Client: My target is a lipocalin-like domain-containing protein from Aquimarina, with this sequence: MKKFIPLILIPLLCTFSCSNDDDAIADPDLLGKWQLIEQLVDPGDGSGTFQPVNSDLELEFLPAGVLQVSNGTLCLITIGGEGDSTESYSIDENVITVDCGNSTNISFEIKEGRLFLYFPCIEGCAQKYQKLP

The starting antibody Fv is: VH: EVQLVQSGAEVKKPGASVKVSCKASGYTFIFYSIHWVRQAPGQGLEWIGYIFPKHGPITYRRKFQGRVTMTADTSTSTVYMELSSLRSEDTAVYYCARNERGGPGLAYWGQGTLVTVSS VL: DVQVTQSPSSLSASVGDRVTITCRSSQSLEDLGDDNDLSWYLHKPGKAPQLLIYEVSTRASGVPDRFSGSGSGTDFTLTISSLQPEDFATYYCQQLVLANSTFGQGTKVEIK

Modelled complex:
């Protein structure tokens, strides 16, 4: 419901540039924009497979652990919607942390040039993203 | 048969940490989430969070964010819950539980671990 | 931040009585993108909780048919059609969706 005003990044620049930023050294394969292409929702027996989806949901991994989410949310597994958010991630732990009322940690990895997000569903569920130019 | 076996009772001082284990057997460990629920004396059940052991995604209840850490070791089929900066109100029986197949109901429970925080 | 409130907080009943416990969610389950994700538990001192009902109305394996669940939206009910001696316990509802879970505060059912 809350609309963000642009240029939110300015107040954080001084803090991050003055700190130890060894943990902020970015993975060149991770940084940049990613678009959702496939989703897996397991029916409860391990038989789930990734299925193509048509989605505008986009992630942008930025330096200093900042993740921007466009055209949707990471609060539950969905193929998109209205809204944008700014979340955080940790390279060291390979997690995205999202505040959805409760604190949710989404695990991620890159395999064969694709980004995978693993959500804390009751049974297995995941999303696959492709890198954008 | 599904079993969840928890570590034994703990006595802690305020400010310390406790790590409770939950060893799972009788099912495919990586296909199901493990939840943690506690009950303080004279109180109701309180959900703490859950972890999906495959790849380790987690949800923590906001009340416990910053104090709770859940991990899973798939080689031993064991989930851990660590609660830090303990206070007297953290005195409780802590349960691990697994969901029913295909649904959110917590059908299988560990025996409980009493954690006592006293000065 | 979904809240779940049970009513009553306690009750006294005799063997054979029909007992009704209600559970009210602060938001409709449909609004959270997943309908009917409500469970009921029985809990006795010194024992782990026992799942009775899941998905609003489905009895868990081994649960007698005197236990039934119903409801939708924000209002849910556990009914024990004819109370038995082993049914004196505390009952909890639980709402669980992907990012949120909450137990009700409990309803203690005592022998009259």
């Amino acid at each position: 419901m809350k609309k963000f005003i642009p240029l939110i990044l300015i107040p954080l620049l001084c803090t991050f540039s003055c700190s130890n930023d060894d943990d902020a050294i970015a993975d060149p394969d991770l940084l940049g924009k990613w678009q959702l292409i496939e989703q897996l929702v397991d029916p409860g027996d391990g038989s789930g497979t990734f299925q193509p989806v048509n989605s505008d949901l986009e992630l942008e991994f930025l330096p200093a652990g900042v993740l921007q989410v466009s055209n949707g949310t990471l609060c539950l597994i969905t193929i998109g919607g209205e809204g944008d958010s700014t979340e955080s991630y940790s390279i060291d732990e390979n997690v995205i942390t999202v505040d959805c009322g409760n604190s949710t940690n989404i695990s991620f990895e890159i395999k064969e040039g694709r980004l995978f997000l693993y959500f804390p569903c009751i049974e297995g569920c995941a999303q696959k993203y492709q890198k954008l130019p | 048969e599904v079993q969840l076996v928890q570590s034994g009772a703990e006595v802690k001082k305020p400010g310390a940490s406790v790590k409770v284990s939950c060893k799972a057997s009788g099912y495919t460990f990586i296909f199901y989430s493990i939840h943690w629920v506690r009950q303080a004396p004279g109180q109701g059940l309180e959900w703490i969070g859950y972890i999906f052991p495959k790849h380790g995604p987690i949800t923590y209840r906001r009340k416990f964010q910053g104090r709770v850490t859940m991990t899973a070791d798939t080689s031993t089929s064991t989930v851990y819950m660590e609660l830090s900066s303990l206070r007297s109100e953290d005195t409780a029986v802590y349960y691990c539980a697994r969901n029913e197949r295909g649904g959110p109901g917590l059908a299988y429970w560990g025996q409980g671990t009493l954690v006592t925080v006293s000065s | 931040d979904v809240q779940v409130t049970q009513s009553p907080s306690s009750l006294s009943a005799s063997v054979g009585d029909r007992v009704t416990i209600t559970c009210r969610s602060s938001q409709s389950l449909e609004d959270l993108g997943d309908d009917n994700d409500l469970s009921w538990y029985l809990h006795k001192p010194g024992k782990a909780p026992q799942l009775l009902i899941y998905e609003v109305s489905t009895r868990a394996s081994g649960v007698p048919d005197r236990f039934s669940g119903s409801g939708s939206g924000t209002d849910f009910t556990l009914t024990i059609s004819s109370l038995q001696p082993e049914d004196f316990a505390t009952y909890y509802c639980q709402q669980l969706v992907l990012a949120n879970s909450t137990f009700g505060q409990g309803t203690k059912v005592e022998i009259k």

Where do the two meet?

Consultant: All structures and binding changes here are computational predictions rather than observations. With each chain numbered sequentially, the site centres on the target's 120–124 loop, flanked by VH CDR-H2 and CDR-H3. VH I58 and Y60 pair their backbones with the target strand at N105 and S103. VH CDR-H1 reaches target G46, while VL CDR-L3 meets target L76 and N102.

Client: What does VH F52L do in CDR-H2?

Consultant: Predicted binding is greatly reduced. The phenylalanine lies against target I122, E123 and G124, and with leucine the antibody cannot be placed reliably. That stretch probably needs a broad, flat ring against it. The starting design remains the running best.

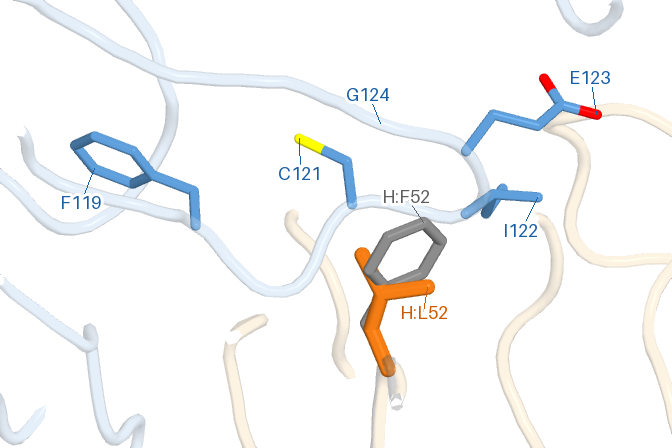
VH F52L overlaid on the earlier pose near target I122, E123 and G124, with the old side chain gray, the new one orange and target residues blue. Throughout, dashed lines are the polar contacts of just the one model drawn; a bond that most other predictions lack is treated as absent in the text.

Client: And VH P57K, in the same loop?

Consultant: It is expected to reduce affinity sharply. Proline nestles against target Y118, F119 and P120, whereas the lysine design yields no trustworthy pose. A long, charged chain presumably suits this largely nonpolar patch poorly, and the loop may also miss proline's rigidity.

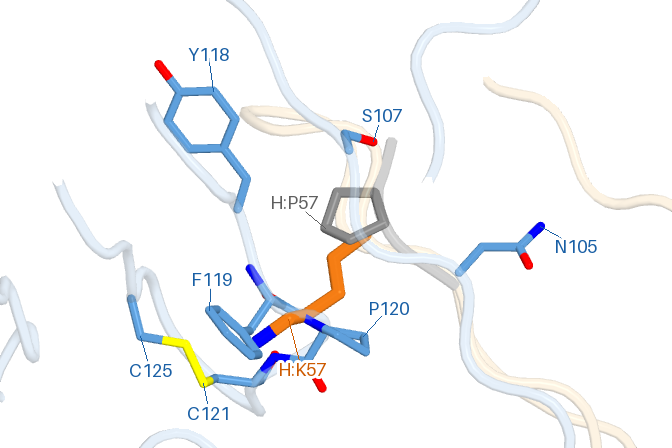
VH P57K overlaid on the earlier pose, beside target Y118, F119 and P120.

Client: How does VL A99Y fare in CDR-L3?

Consultant: Predicted binding is improved, and this design becomes the running best. Alanine offers only a backbone hydrogen bond to target N102. Tyrosine keeps it, rests against target L76, P120 and C121, and hydrogen-bonds to the backbone of target I77. VH R62 and VL N100 lose hydrogen bonds to target N102, but covering the hydrophobic patch seems to outweigh that.

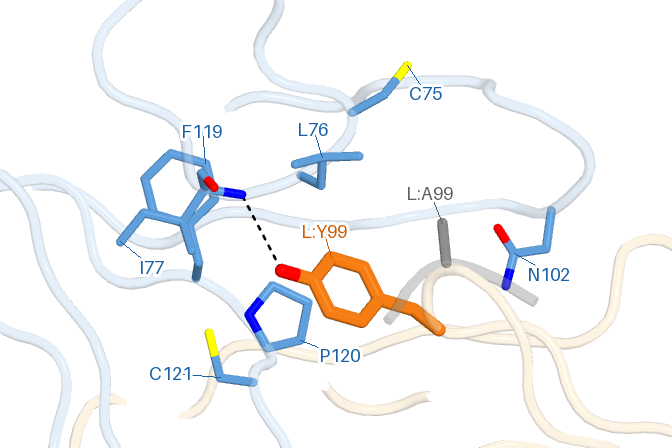
VL A99Y among target L76, I77, N102, P120 and C121.

Client: What about adding VH Y32K in CDR-H1?

Consultant: This is expected to enhance affinity, so it joins VL A99Y in the running best. Tyrosine only grazes target G44 and I122. Lysine forms a salt bridge with target E123 and a hydrogen bond to the backbone of G44, while neighbouring VH S33 gains one to the backbone of target I122. The benefit could come from lysine itself, or from removing a bulky ring so the loop can settle.

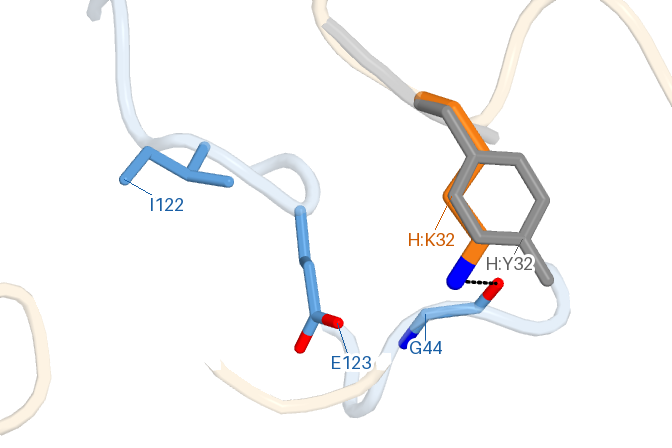
VH Y32K with target G44, I122 and E123.

Client: What happens with VL N100D in CDR-L3?

Consultant: Predicted binding is reduced by a wide margin, so asparagine stays. In this comparison both side chains hydrogen-bond to target N102. The losses lie elsewhere: VH T59 gives up hydrogen bonds to target N102 and the S103 backbone, and VH Y50 loses contact with target I122. Aspartate has nearly the same shape, so its negative charge may be what unsettles the area.

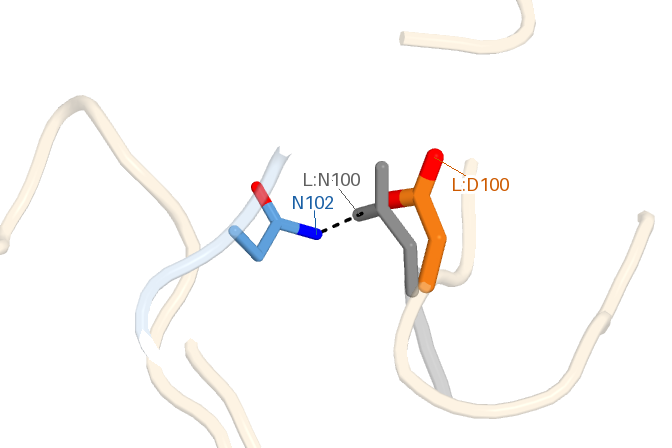
VL N100D next to target N102.

Client: Suppose the edit is VL Y99F.

Consultant: Predicted binding is essentially unchanged, and the running best keeps tyrosine. Phenylalanine has no hydroxyl to bond with target I77, but it retains the backbone bond to target N102 and lies against C75, T104, F119 and P120. This suggests that the aromatic ring supplies most of the advantage over alanine.

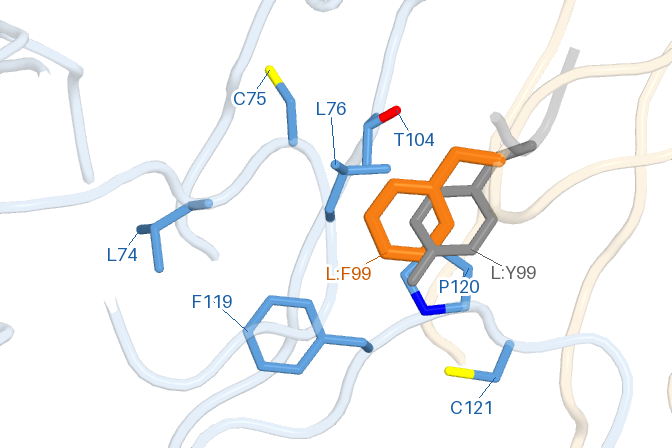
VL Y99F among target C75, T104, F119 and P120.

Client: How about VH P104K in CDR-H3?

Consultant: That edit is expected to reduce affinity and is not carried forward. Both proline and lysine touch target I122, so the contacts do not explain the result. Losing a rigid ring, or bringing a charge near a hydrophobic side chain, might be responsible.

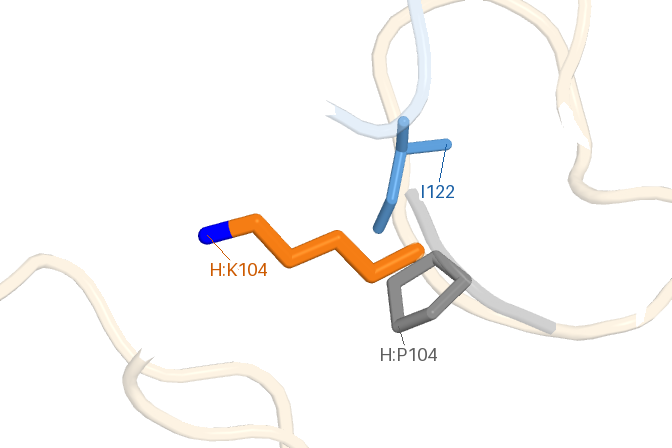
VH P104K beside target I122.

Client: And next door, VH G103K?

Consultant: Predicted binding is reduced, so glycine stays. It has only glancing contact with target E123, and lysine merely brushes target I122. The salt bridge from VH K32 to target E123 also disappears, though that need not be the cause. The loop may depend on a backbone shape that glycine adopts more easily.

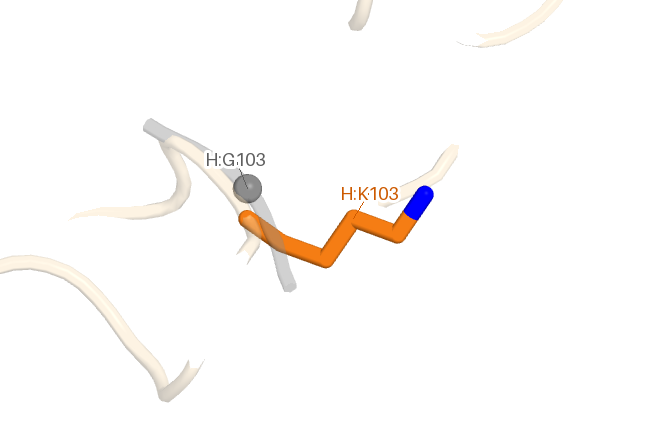
VH G103K, with no target residue near enough to be drawn.

Client: What comes of VH Y50L in CDR-H2?

Consultant: A large drop in affinity is expected, and the running best stands. Tyrosine hydrogen-bonds to the backbone of target P120 and presses against P120 and I122. With leucine, no dependable arrangement of the complex emerges. Both ring and hydroxyl go at once, so their contributions cannot be separated.

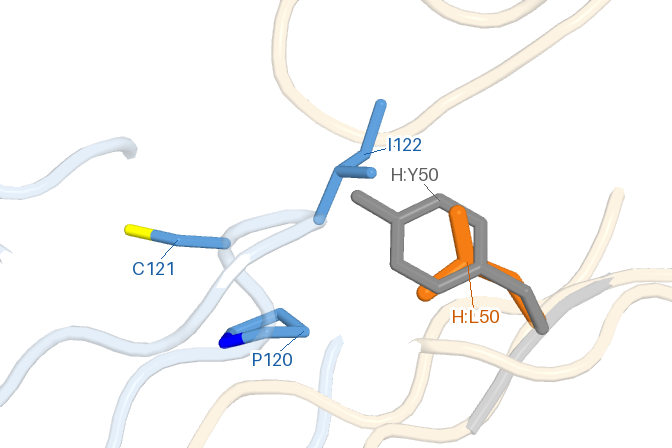
VH Y50L overlaid on the earlier pose, with target P120, C121 and I122.

Client: Back in CDR-H1, what does VH F31D do?

Consultant: It is expected to reduce affinity, so phenylalanine is kept. The ring covers target D45 and G46, while aspartate scarcely reaches target D45 and E123. VH S33 loses its hydrogen bonds to target I122, and VH I58 its packing against target N105, although VH Q65 gains contact with target S103. Lost packing and repulsion between acidic groups are both plausible causes.

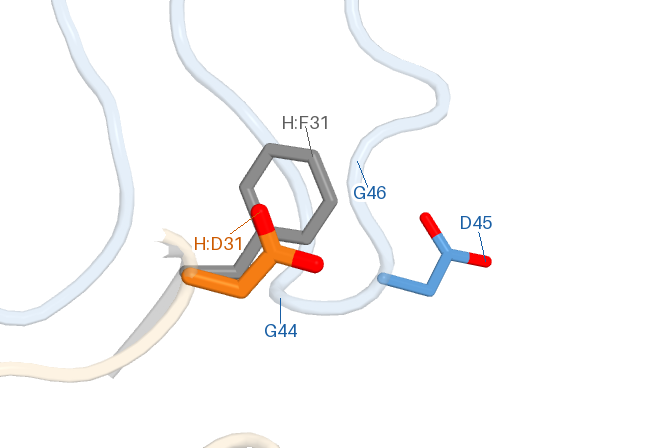
VH F31D facing target G44, D45 and G46.

Client: Where does VH H55N, in CDR-H2, come out?

Consultant: Far below the running best, with predicted binding strongly reduced. Asparagine, like histidine, makes a backbone hydrogen bond to target S107 and touches target Y118, leaving the drop unexplained by the contacts. Perhaps histidine's ring fits against that tyrosine better than a small amide can.

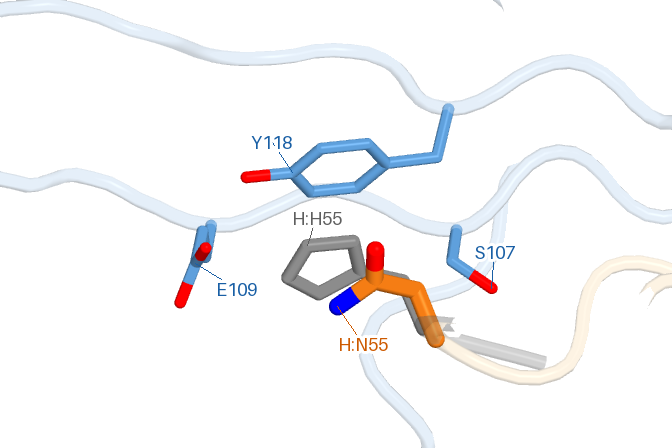
VH H55N near target S107, E109 and Y118.

Client: And VH I58T, further along that loop?

Consultant: Predicted binding is improved, and the edit enters the running best alongside VH Y32K and VL A99Y. Both residues pair backbone to backbone with target N105, but where isoleucine simply leans on it, threonine adds a hydrogen bond. A small polar side chain seems the better partner for that amide. Nearby, VH Q65 gains contact with target S103, while VH T59 loses hydrogen bonds to target S103 and T104.

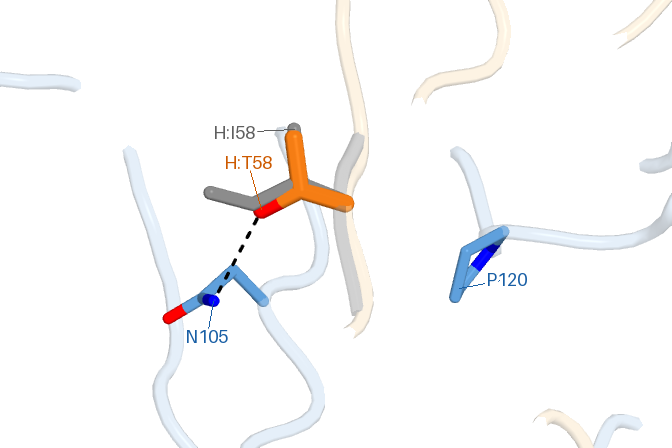
VH I58T with target N105 and P120.

Client: What is the effect of VH K32L?

Consultant: Expected affinity is about the same, and lysine stays. Leucine gives up the salt bridge with target E123 and only skims G44, I122 and E123. VH N99 and VL L96 also lose contact with target I122. The salt bridge therefore looks dispensable, and the earlier gain may owe more to removing tyrosine than to adding charge.

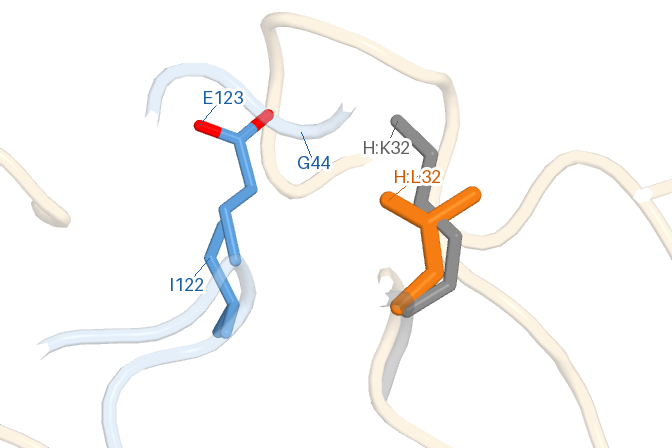
VH K32L beside target G44, I122 and E123.

Client: How does VH F31I compare?

Consultant: It leaves predicted binding roughly unchanged, so the running best keeps phenylalanine. Isoleucine still rests on target D45, though no longer on G46. VH K32 picks up a hydrogen bond to the backbone of target G44, and VH N99 one to target E123. Set beside the aspartate design, this suggests that hydrophobic character matters more here than an aromatic ring.

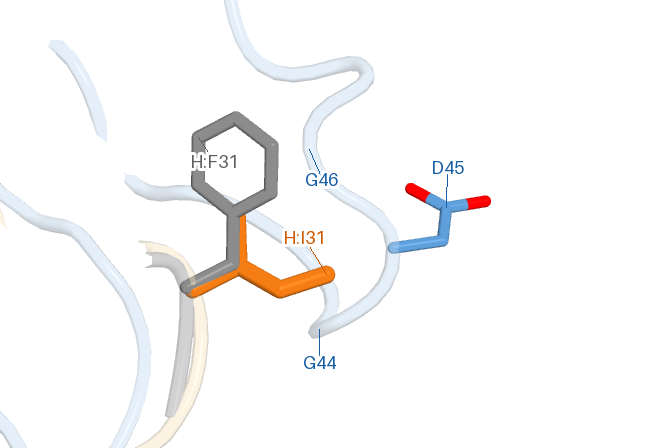
VH F31I near target G44, D45 and G46.

Client: Which design is best overall?

Consultant: The one combining VH Y32K/I58T with VL A99Y. Its predicted binding is greatly improved over the start, and its interface is modelled with confidence. Its sequence is: VH: EVQLVQSGAEVKKPGASVKVSCKASGYTFIFKSIHWVRQAPGQGLEWIGYIFPKHGPTTYRRKFQGRVTMTADTSTSTVYMELSSLRSEDTAVYYCARNERGGPGLAYWGQGTLVTVSS VL: DVQVTQSPSSLSASVGDRVTITCRSSQSLEDLGDDNDLSWYLHKPGKAPQLLIYEVSTRASGVPDRFSGSGSGTDFTLTISSLQPEDFATYYCQQLVLYNSTFGQGTKVEIK

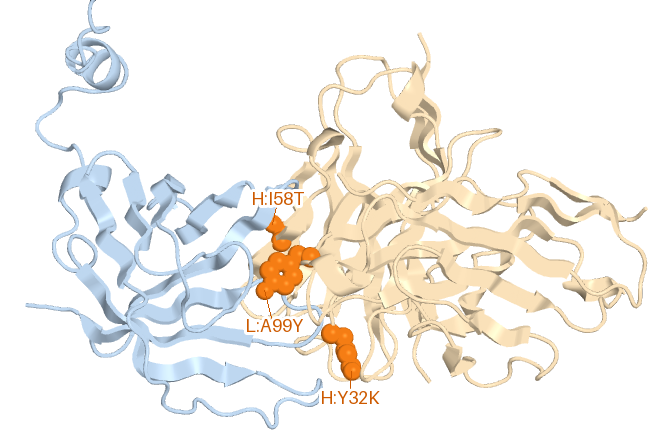
The whole final complex, with the target pale blue, the binder pale orange, and the side chains of VH Y32K/I58T and VL A99Y as orange spheres.

Client: So what does this target want from a binder?

Consultant: The predictions favor ring-shaped side chains around target residues 118–124: VH Y50, F52, H55 and P57, supported by VH P104. Only one replacement is compared at each, so other options remain open. They also favor an aromatic residue at VL 99, a hydrophobic one at VH 31, and threonine at VH 58 to hydrogen-bond with target N105. At VH 32, lysine is preferred to tyrosine, and leucine serves about as well as lysine.

For predicted affinity, the things to avoid are aspartate at VH 31 or VL 100, leucine at VH 50 or 52, asparagine at VH 55, and lysine in place of VH P57, G103 or P104, even though the site carries acidic residues.